The target is the type VI secretion system ImpA family N-terminal domain-containing protein from Escherichia.

Target sequence: MDKKFILDLTVNTTDPKNNKEFLWLSYSINNLSSVKYEKSYWMTLEKRCLSLFSENGYDLQTGAWFCLISSHLHSWEGLAIASWKFADSFVKQKKCWPPSTATQMRANILIWYIKNVIPAIQTLPDDEKTYSSLTLLEDALILLTELEYNLFSDKCFIISNMLAELRRQNNDGAEISDSEQHASATPDTKNIKPVSKVLSQDVNVNDIPVKNNNA

Starting binder, a 72-residue minibinder: SEEQEKYEKSLEKELSKMSDKEIREKMKEETIKAAKHDFKNSNIFKPLNLLFQFLSAAREILRRRKKKKKKK

The predicted pose of the binder on its target:
Amino acid sequence: MDKKFILDLTVNTTDPKNNKEFLWLSYSINNLSSVKYEKSYWMTLEKRCLSLFSENGYDLQTGAWFCLISSHLHSWEGLAIASWKFADSFVKQKKCWPPSTATQMRANILIWYIKNVIPAIQTLPDDEKTYSSLTLLEDALILLTELEYNLFSDKCFIISNMLAELRRQNNDGAEISDSEQHASATPDTKNIKPVSKVLSQDVNVNDIPVKNNNA
Amino acid sequence: SEEQEKYEKSLEKELSKMSDKEIREKMKEETIKAAKHDFKNSNIFKPLNLLFQFLSAAREILRRRKKKKKKK
């Protein structure tokens, strides 16, 4: 997977509903449960997404589909790269189709991510995790957690709960073999912490042990 | 709460009876079932929260079993 190509994609500010690749992808994604999940089929889906991105730019609906496709083909790394582009574009690119003024369309796309991509994270093999992919995915989920709250208030905590679970698993010990925290003490994703302070509230742990009930 | 803890214990009990393959197949089945749920006229968040709880429990069982195999 070409990380630089994905992250550097220009956004599509226009409605892709008449684009042949978009229509084909829409049909194919809606019929995934009735099609055998061969690797070659997923590779075709990826190729069509990349073609659409190259020709028209990055839109959030295709971007959400791409998160699922990349998780199947490239595991944690593909999921992390795709999810970061999705979250970053969703938050920072108000004209990325559908534009931020199309609130219901954006909410429906985030719901699609919650229904399809979050469960896929739960099924990925733990031994394919790397420090860099988990760091990037956590940064993506931080942004998406703020979107989840802004769009659904107290009705949905699924992304926030997934983020908390990943953080807990990373704290539970020798979970990641390659990219030890020491080797990448300040990965590029660390520069994104200002975005995560869009009320992640992780800096509010000023209470020394929050365990006032600890004993 | 108590009901959440009771549900989590029930999940762990049922999952513990299953093989790794059975757990993975069940995770796929529940994900597909949730994806087919109609958004328009239902509370989508309650079923999705239950799905997440199930997937989290299933993943934890598989993780514990993998650690046990590595030691043995």

The structures and the binding outcomes below are all computed, a model's reasonable guesses rather than anything measured at the bench.

Step 1 is L55I. In silico, L55I should lower affinity for the target compared with the parent sequence, so L55 stays. This residue sits on helix 3 of the binder, where the leucine rests against the target's P119 and Q122. With isoleucine the model finds no placement it trusts, so there are no new contacts to read. The two side chains are equally greasy and equal in size, so my inference is that the shape matters: isoleucine branches right next to the backbone, and this spot may not accommodate that.

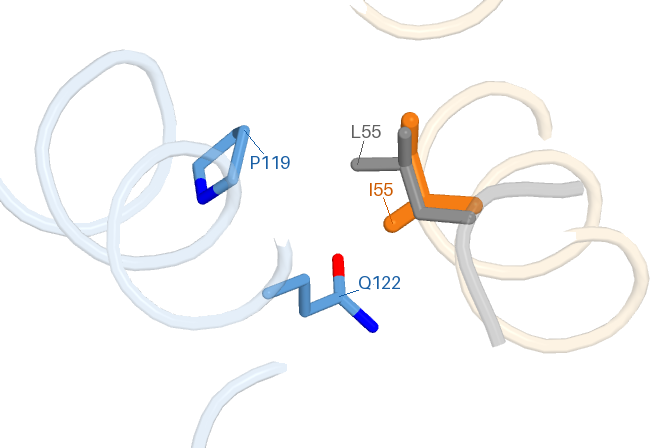
Close-up of L55I, with the old side chain in gray, the new one in orange and the target's P119 and Q122 in blue. In every panel, a dashed line is a polar contact in that particular model; the text counts only contacts that most of the models share.

Step 2 is F39V, in the loop between helices 2 and 3. With F39V, the binder is predicted to hold the target more firmly, and the mutation is carried forward into the parent sequence. The phenylalanine lies against the target's I111 and K115, while the valine makes no lasting contact at all. So the contacts don't explain the gain. At most they suggest that the large ring wasn't earning its place here.

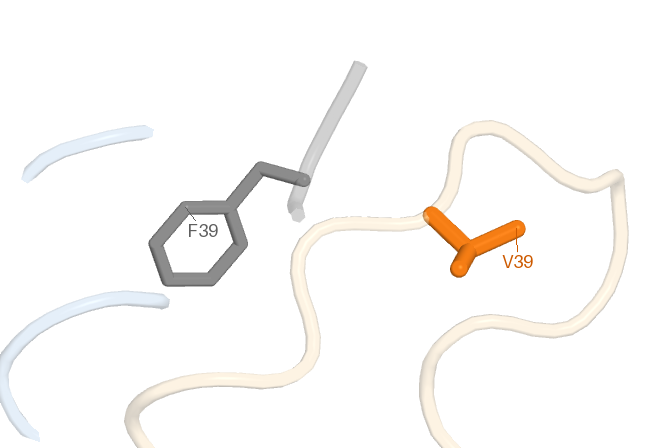
Close-up of F39V, with the old binder laid onto the new pose and no target residue close enough to be drawn.

Step 3, helix 3, a residue facing away from the target: I61V in the binder — predicted to weaken binding strongly, so I61 is kept. Neither side chain makes a steady contact with the target. Elsewhere, the binder's L48 picks up the target's I158, but the backbone hydrogen bond from A35 to the target's K115 disappears. That one lost bond hardly accounts for such a large drop, and the contacts offer no better reason.

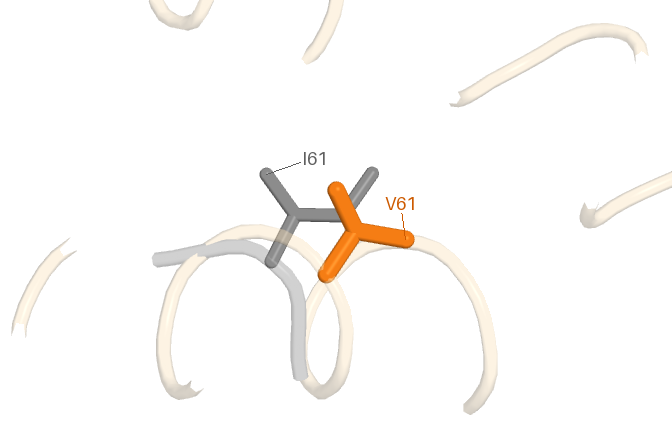
Close-up of I61V, where no target residue is close enough to be drawn.

Step 4 combines N49M+F52W+K67D, all on helix 3. Introduced into the binder, the trio gives a predicted affinity that is compromised, and the parent sequence stands. F52 starts out tucked among the target's I118, I158, N161 and M162; the tryptophan keeps only I158 and N161. N49 merely grazes I158 and N161, and the methionine does no more. K67 brushes the target's D172 and A174, and the aspartate loses even that. S56 also drops its hydrogen bond to the target's E165, and R63 its salt bridge with D172. A negative charge near D172 is probably unhelpful, but nothing here separates the three mutations.

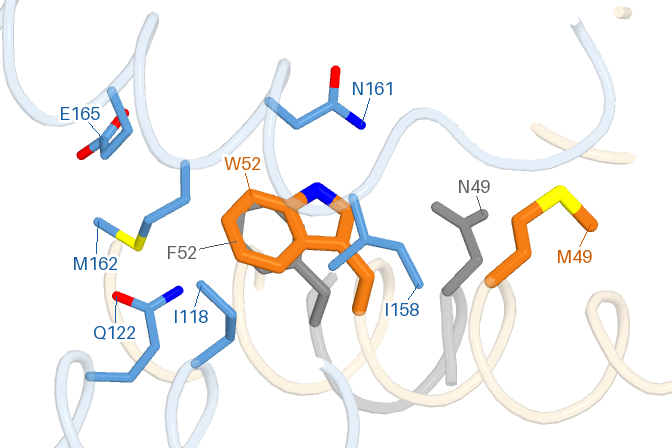
Close-up of N49M and F52W, with the target's I118, Q122, I158, N161, M162 and E165.

Step 5 is F45H+L55E+K67E, again on helix 3. On the matter of this trio, predicted binding suffers badly, and none of it is kept. In the parent sequence F45 sits against the target's I111, F152, K155 and C156, L55 covers P119 and Q122, and K67 skims D172 and A174. The model has no trustworthy pose for the variant. Two greasy side chains have become polar or charged where they met the target, which is a likely cause, though the blame can't be divided.

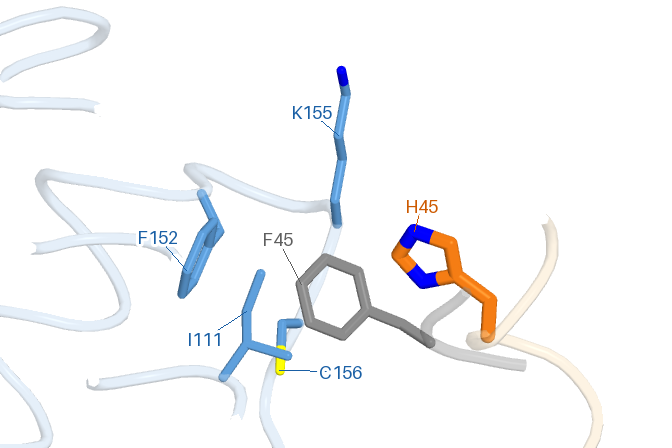
Close-up of F45H, with the variant laid onto the earlier design's pose beside the target's I111, F152, K155 and C156.

Step 6 is K36Y, near the end of helix 2. When introduced into this binder, K36Y is predicted to impair binding to the target severely, so the lysine remains. K36 has no steady partner on the target, and the tyrosine variant gives no reliable pose. Trading a flexible charged chain for a bulky ring may disturb the fit, but no contact shows it.

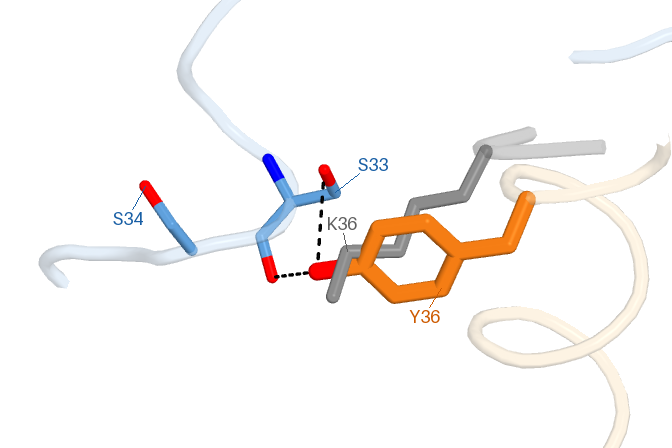
Close-up of K36Y, with the target's S33 and S34.

Step 7 is F45W+L48F+R59K on helix 3. In silico, this trio should lower affinity for the target by a wide margin, and the parent sequence is unchanged. Before the swap, F45 holds its pocket of I111, F152, K155 and C156, and L48 leans on the target's K115. R59 does several jobs: its side chain hydrogen-bonds to the backbone of Q122, lies along Q122 and forms a salt bridge with D126, though it also sits near the like-charged K129. No dependable pose comes out afterwards. Two larger side chains may overfill the space, but that is a guess about a mixed set.

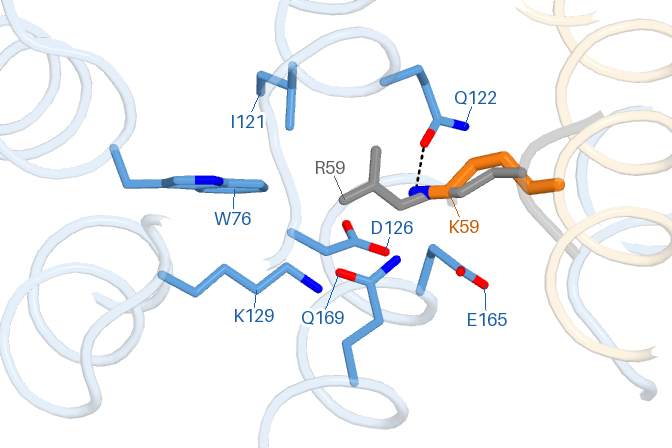
Close-up of R59K, with the target's W76, I121, Q122, D126, K129, E165 and Q169.

Step 8 is D20T, at the start of helix 2. With D20T, the binder is predicted to hold the target less firmly, so D20 stays. Neither the aspartate nor the threonine has a steady contact with the target. The one recorded change is that the binder's R63 now lies near the target's R168, and two positive charges repel. That could contribute, but it's a thin explanation.

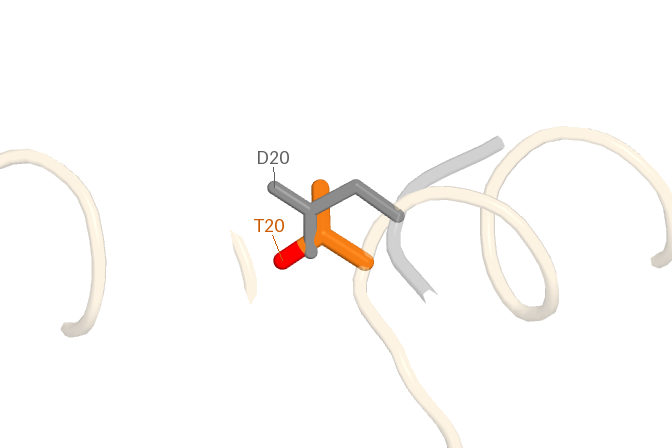
Close-up of D20T, where no target residue is close enough to be drawn.

Step 9, one position on helix 2 and two on helix 3: K36S+F45L+R63Y in the binder — predicted to weaken binding to the target, and not adopted. S36, like K36, has no steady contact. L45 keeps I111, F152 and C156 but loses K155. R63 lies against the target's Q169 and pairs with D172; the tyrosine has only a hydrogen bond to D172. The pose shifts as well, and the bonds from A35 to K115 and from S56 to E165 both go. Losing a positive charge beside an acidic residue probably costs something, but the three mutations remain tangled.

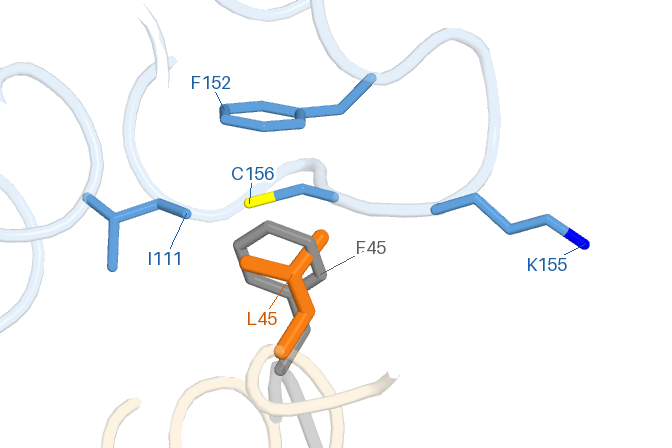
Close-up of F45L, with the target's I111, F152, K155 and C156.

Step 10 is R59K, now on its own. Introduced into the binder, R59K gives a predicted affinity that is compromised, so the arginine stays for now. The lysine keeps the salt bridge with the target's D126 and hydrogen-bonds to the backbone of L124 instead of Q122. It no longer lies along Q122, and in the shifted pose R63 loses its salt bridge with D172. The charge survives, then, and the loss plausibly comes from the contacts given up around it.

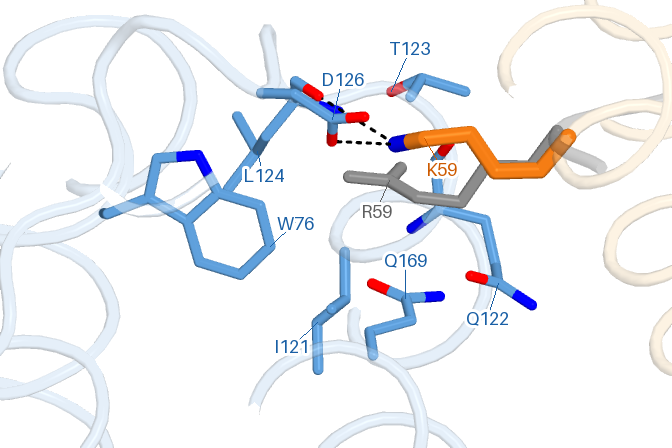
Close-up of R59K, with the target's W76, I121, Q122, T123, L124, D126 and Q169.

Step 11 is S56Y, on helix 3. On the matter of S56Y, predicted binding suffers, and S56 is retained. The small serine hydrogen-bonds to the target's Q122 and E165, while the tyrosine only grazes E165. The pose moves, L48 gains I158, and both the A35 bond to K115 and the R63 pairing with D172 are lost. The likeliest reading is that there's little room here for a large ring.

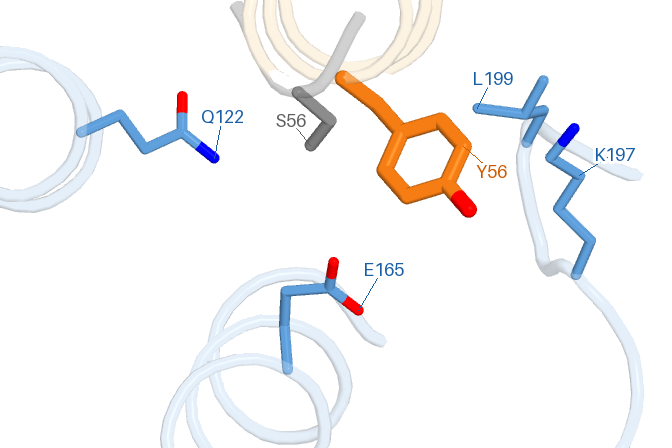
Close-up of S56Y, with the target's Q122, E165, K197 and L199.

Step 12 is F52T, on helix 3. When introduced into this binder, F52T is predicted to impair binding to the target severely, and the phenylalanine stays. F52 fills a largely greasy patch made by the target's I118, I158, N161 and M162. With threonine no pose can be trusted. A small, partly polar side chain probably can't cover that surface.

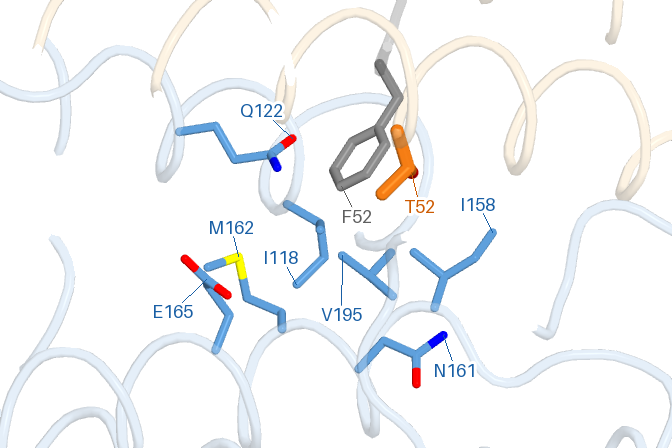
Close-up of F52T, with the target's I118, Q122, I158, N161, M162, E165 and V195.

Step 13 is R59M. In silico, R59M should lower affinity for the target sharply, so R59 is kept. Methionine is long enough to reach Q122 but carries no charge, so it can't pair with the target's D126. The model offers no confident placement to check this against. Still, lysine at the same position does less damage, which fits a need for positive charge.

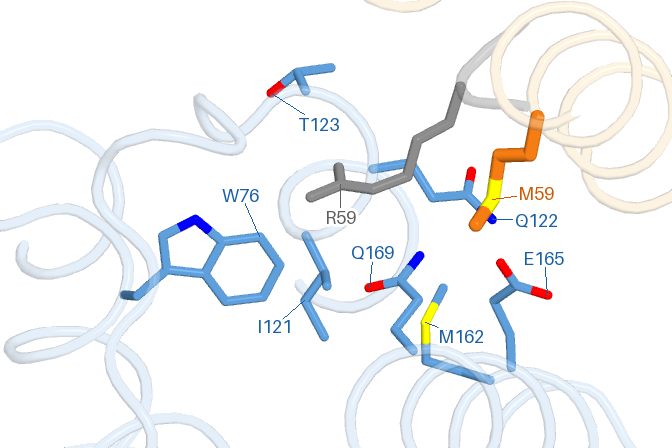
Close-up of R59M, with the target's W76, I121, Q122, T123, M162, E165 and Q169.

Step 14 is S56P+R63L+K66T on helix 3. With this trio, the binder is predicted to hold the target far less firmly, and the parent sequence stands. S56 gives up its hydrogen bonds to Q122 and E165, R63 its pairing with D172 and contact with Q169, and K66 a light touch on D127. The variant has no reliable pose. Proline tends to break helices, and two positive charges facing acidic residues are gone; either could be responsible.

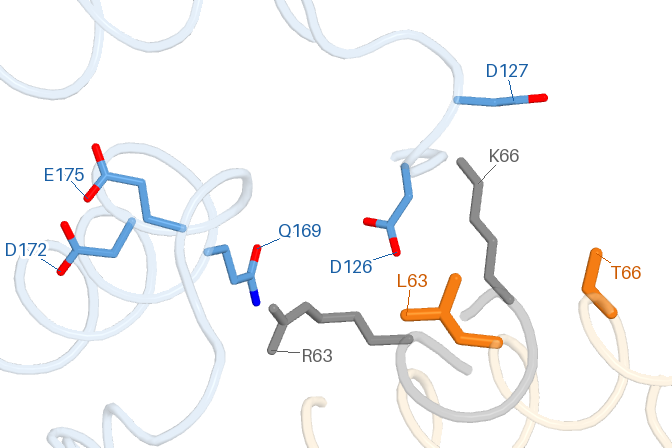
Close-up of R63L and K66T, with the target's D126, D127, Q169, D172 and E175.

Step 15, helix 2, at the edge of the interface: M27L in the binder — predicted to weaken binding to the target, so M27 stays. The methionine only skims the target's Q122 and T123, and the shorter leucine has no steady contact. The pose shifts too: I44 leaves I111, and F52 trades N161 and M162 for P119. L48 gains I158 and N49 a hydrogen bond to the backbone of K155, but these don't make up the difference. Reduced reach is a plausible cause.

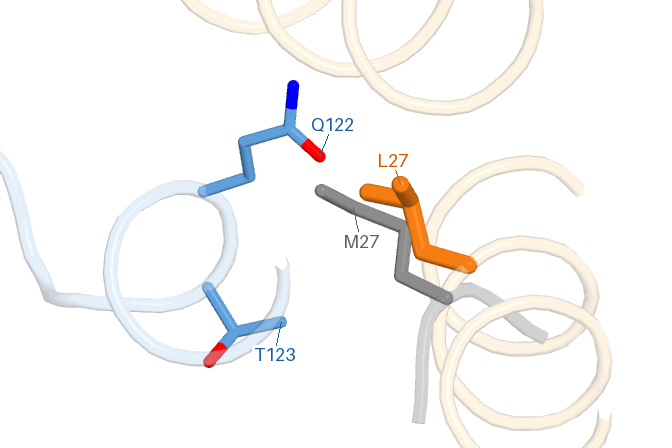
Close-up of M27L, with the target's Q122 and T123.

Step 16 is F52M+R59K+E60K on helix 3. Introduced into the binder, this trio gives a predicted affinity that is roughly conserved, and without a gain the parent sequence is kept. M52 touches I118 and P119 in place of the phenylalanine's wider set. K59 again pairs with D126 and bonds to the backbone of L124. Position 60 has no steady contact either way. In the shifted pose M27 reaches Q122 and L48 reaches I158, which may offset the losses, while R63 comes close to the like-charged K129.

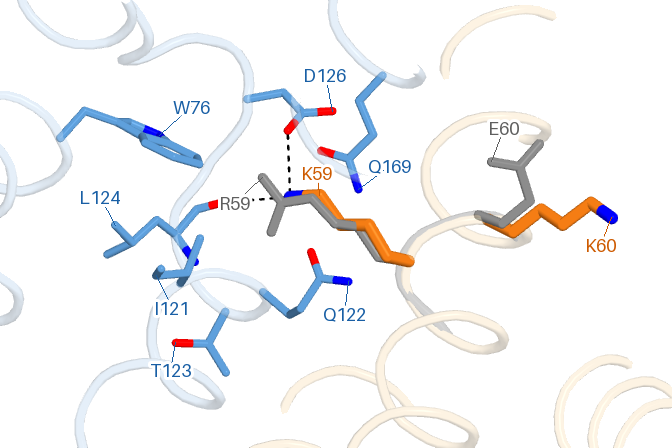
Close-up of R59K and E60K, with the target's W76, I121, Q122, T123, L124, D126 and Q169.

Step 17 is A34M+H37M+R59K, covering the end of helix 2, the loop after it and helix 3. On the matter of this trio, predicted binding improves by a large margin, and all three mutations join F39V in the parent sequence. A34 barely meets the target's K115; M34 lies against it and adds a backbone hydrogen bond. M37 keeps the backbone bond to K115 that H37 had. K59 holds D126 and the backbone of L124, as before. V39 now touches N108, I111 and W112, while R63 loses D172. The extra greasy contact around K115 is a fair explanation, but A34M and H37M were never tried apart.

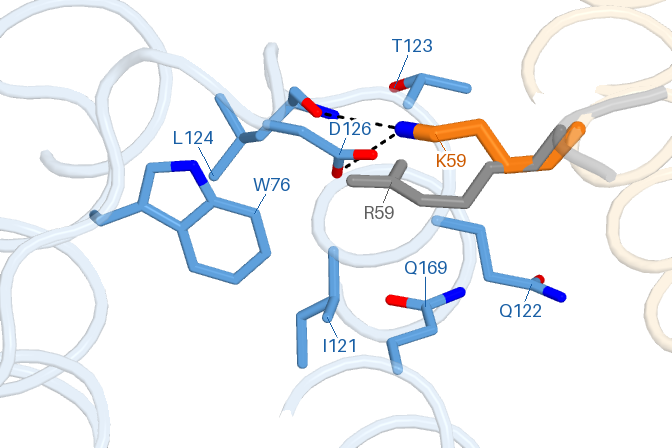
Close-up of R59K, with the target's W76, I121, Q122, T123, L124, D126 and Q169.

Step 18 is A35V+F45L+L48I, on helices 2 and 3. When introduced into this binder, the trio is predicted to impair binding to the target severely, and it is dropped. V35 keeps the backbone bond to K115 and adds contact with the target's S33. L45 loses I111 and K155, and I48 loses I114. F52 gives up its backbone bond to Q122 and its contact with Q122 and N161, gaining only P119. Thinner greasy packing along helix 3 is the probable cause, though no single mutation can be blamed.

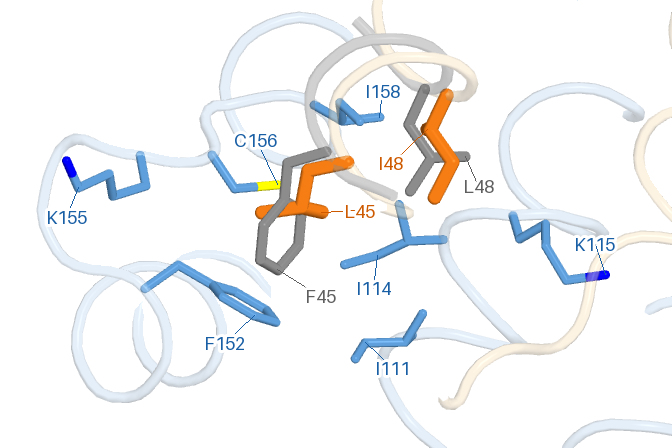
Close-up of F45L and L48I, with the target's I111, I114, K115, F152, K155, C156 and I158.

The best design overall is therefore the step 17 sequence, the start plus A34M+F39V+H37M+R59K, with predicted binding far better than the starting binder's.

Final binder: SEEQEKYEKSLEKELSKMSDKEIREKMKEETIKMAKMDVKNSNIFKPLNLLFQFLSAAKEILRRRKKKKKKK

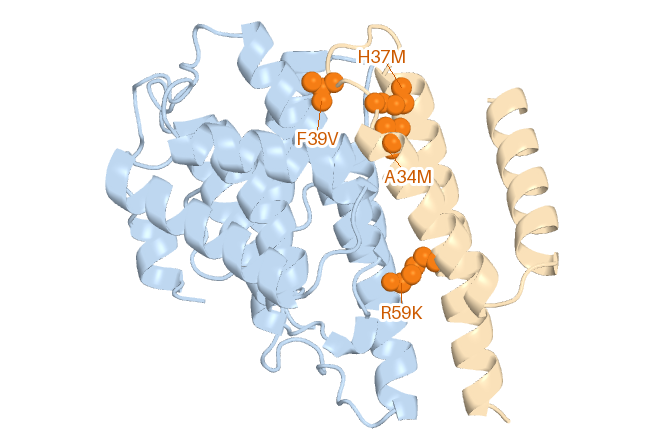
The whole final complex, with the target in pale blue, the binder in pale orange and the side chains that differ from the start as orange spheres.

What does this target want from a binder? The predictions favor a greasy stripe along helix 3. Position 52 does best with phenylalanine: threonine alone is very costly, and methionine only broke even in company. Keep phenylalanine at 45 and leucine at 48, with the caveat that their replacements were only tested in groups. Leucine at 55 is better supported, since even isoleucine hurts.

Around that stripe, position 59 needs a positive charge for the target's D126. Arginine beats lysine in the earlier background, yet lysine belongs to the best combination, so the choice seems to depend on its neighbors. Position 56 favors a small serine that can hydrogen-bond to E165. Positive charge at 63 and 67 also looks sensible near the target's acidic residues, though that evidence comes from mixed sets.

At the end of helix 2 and in the loop, the predictions favor methionine at 34 and 37 as a package with K59, valine rather than phenylalanine at 39, and backbone hydrogen bonds to K115. Avoid a bulky ring at 36 or 56, and avoid swapping greasy contact residues for polar ones. Finally, don't treat positions without contacts as free: D20T and I61V both look harmful, for reasons the contacts don't reveal.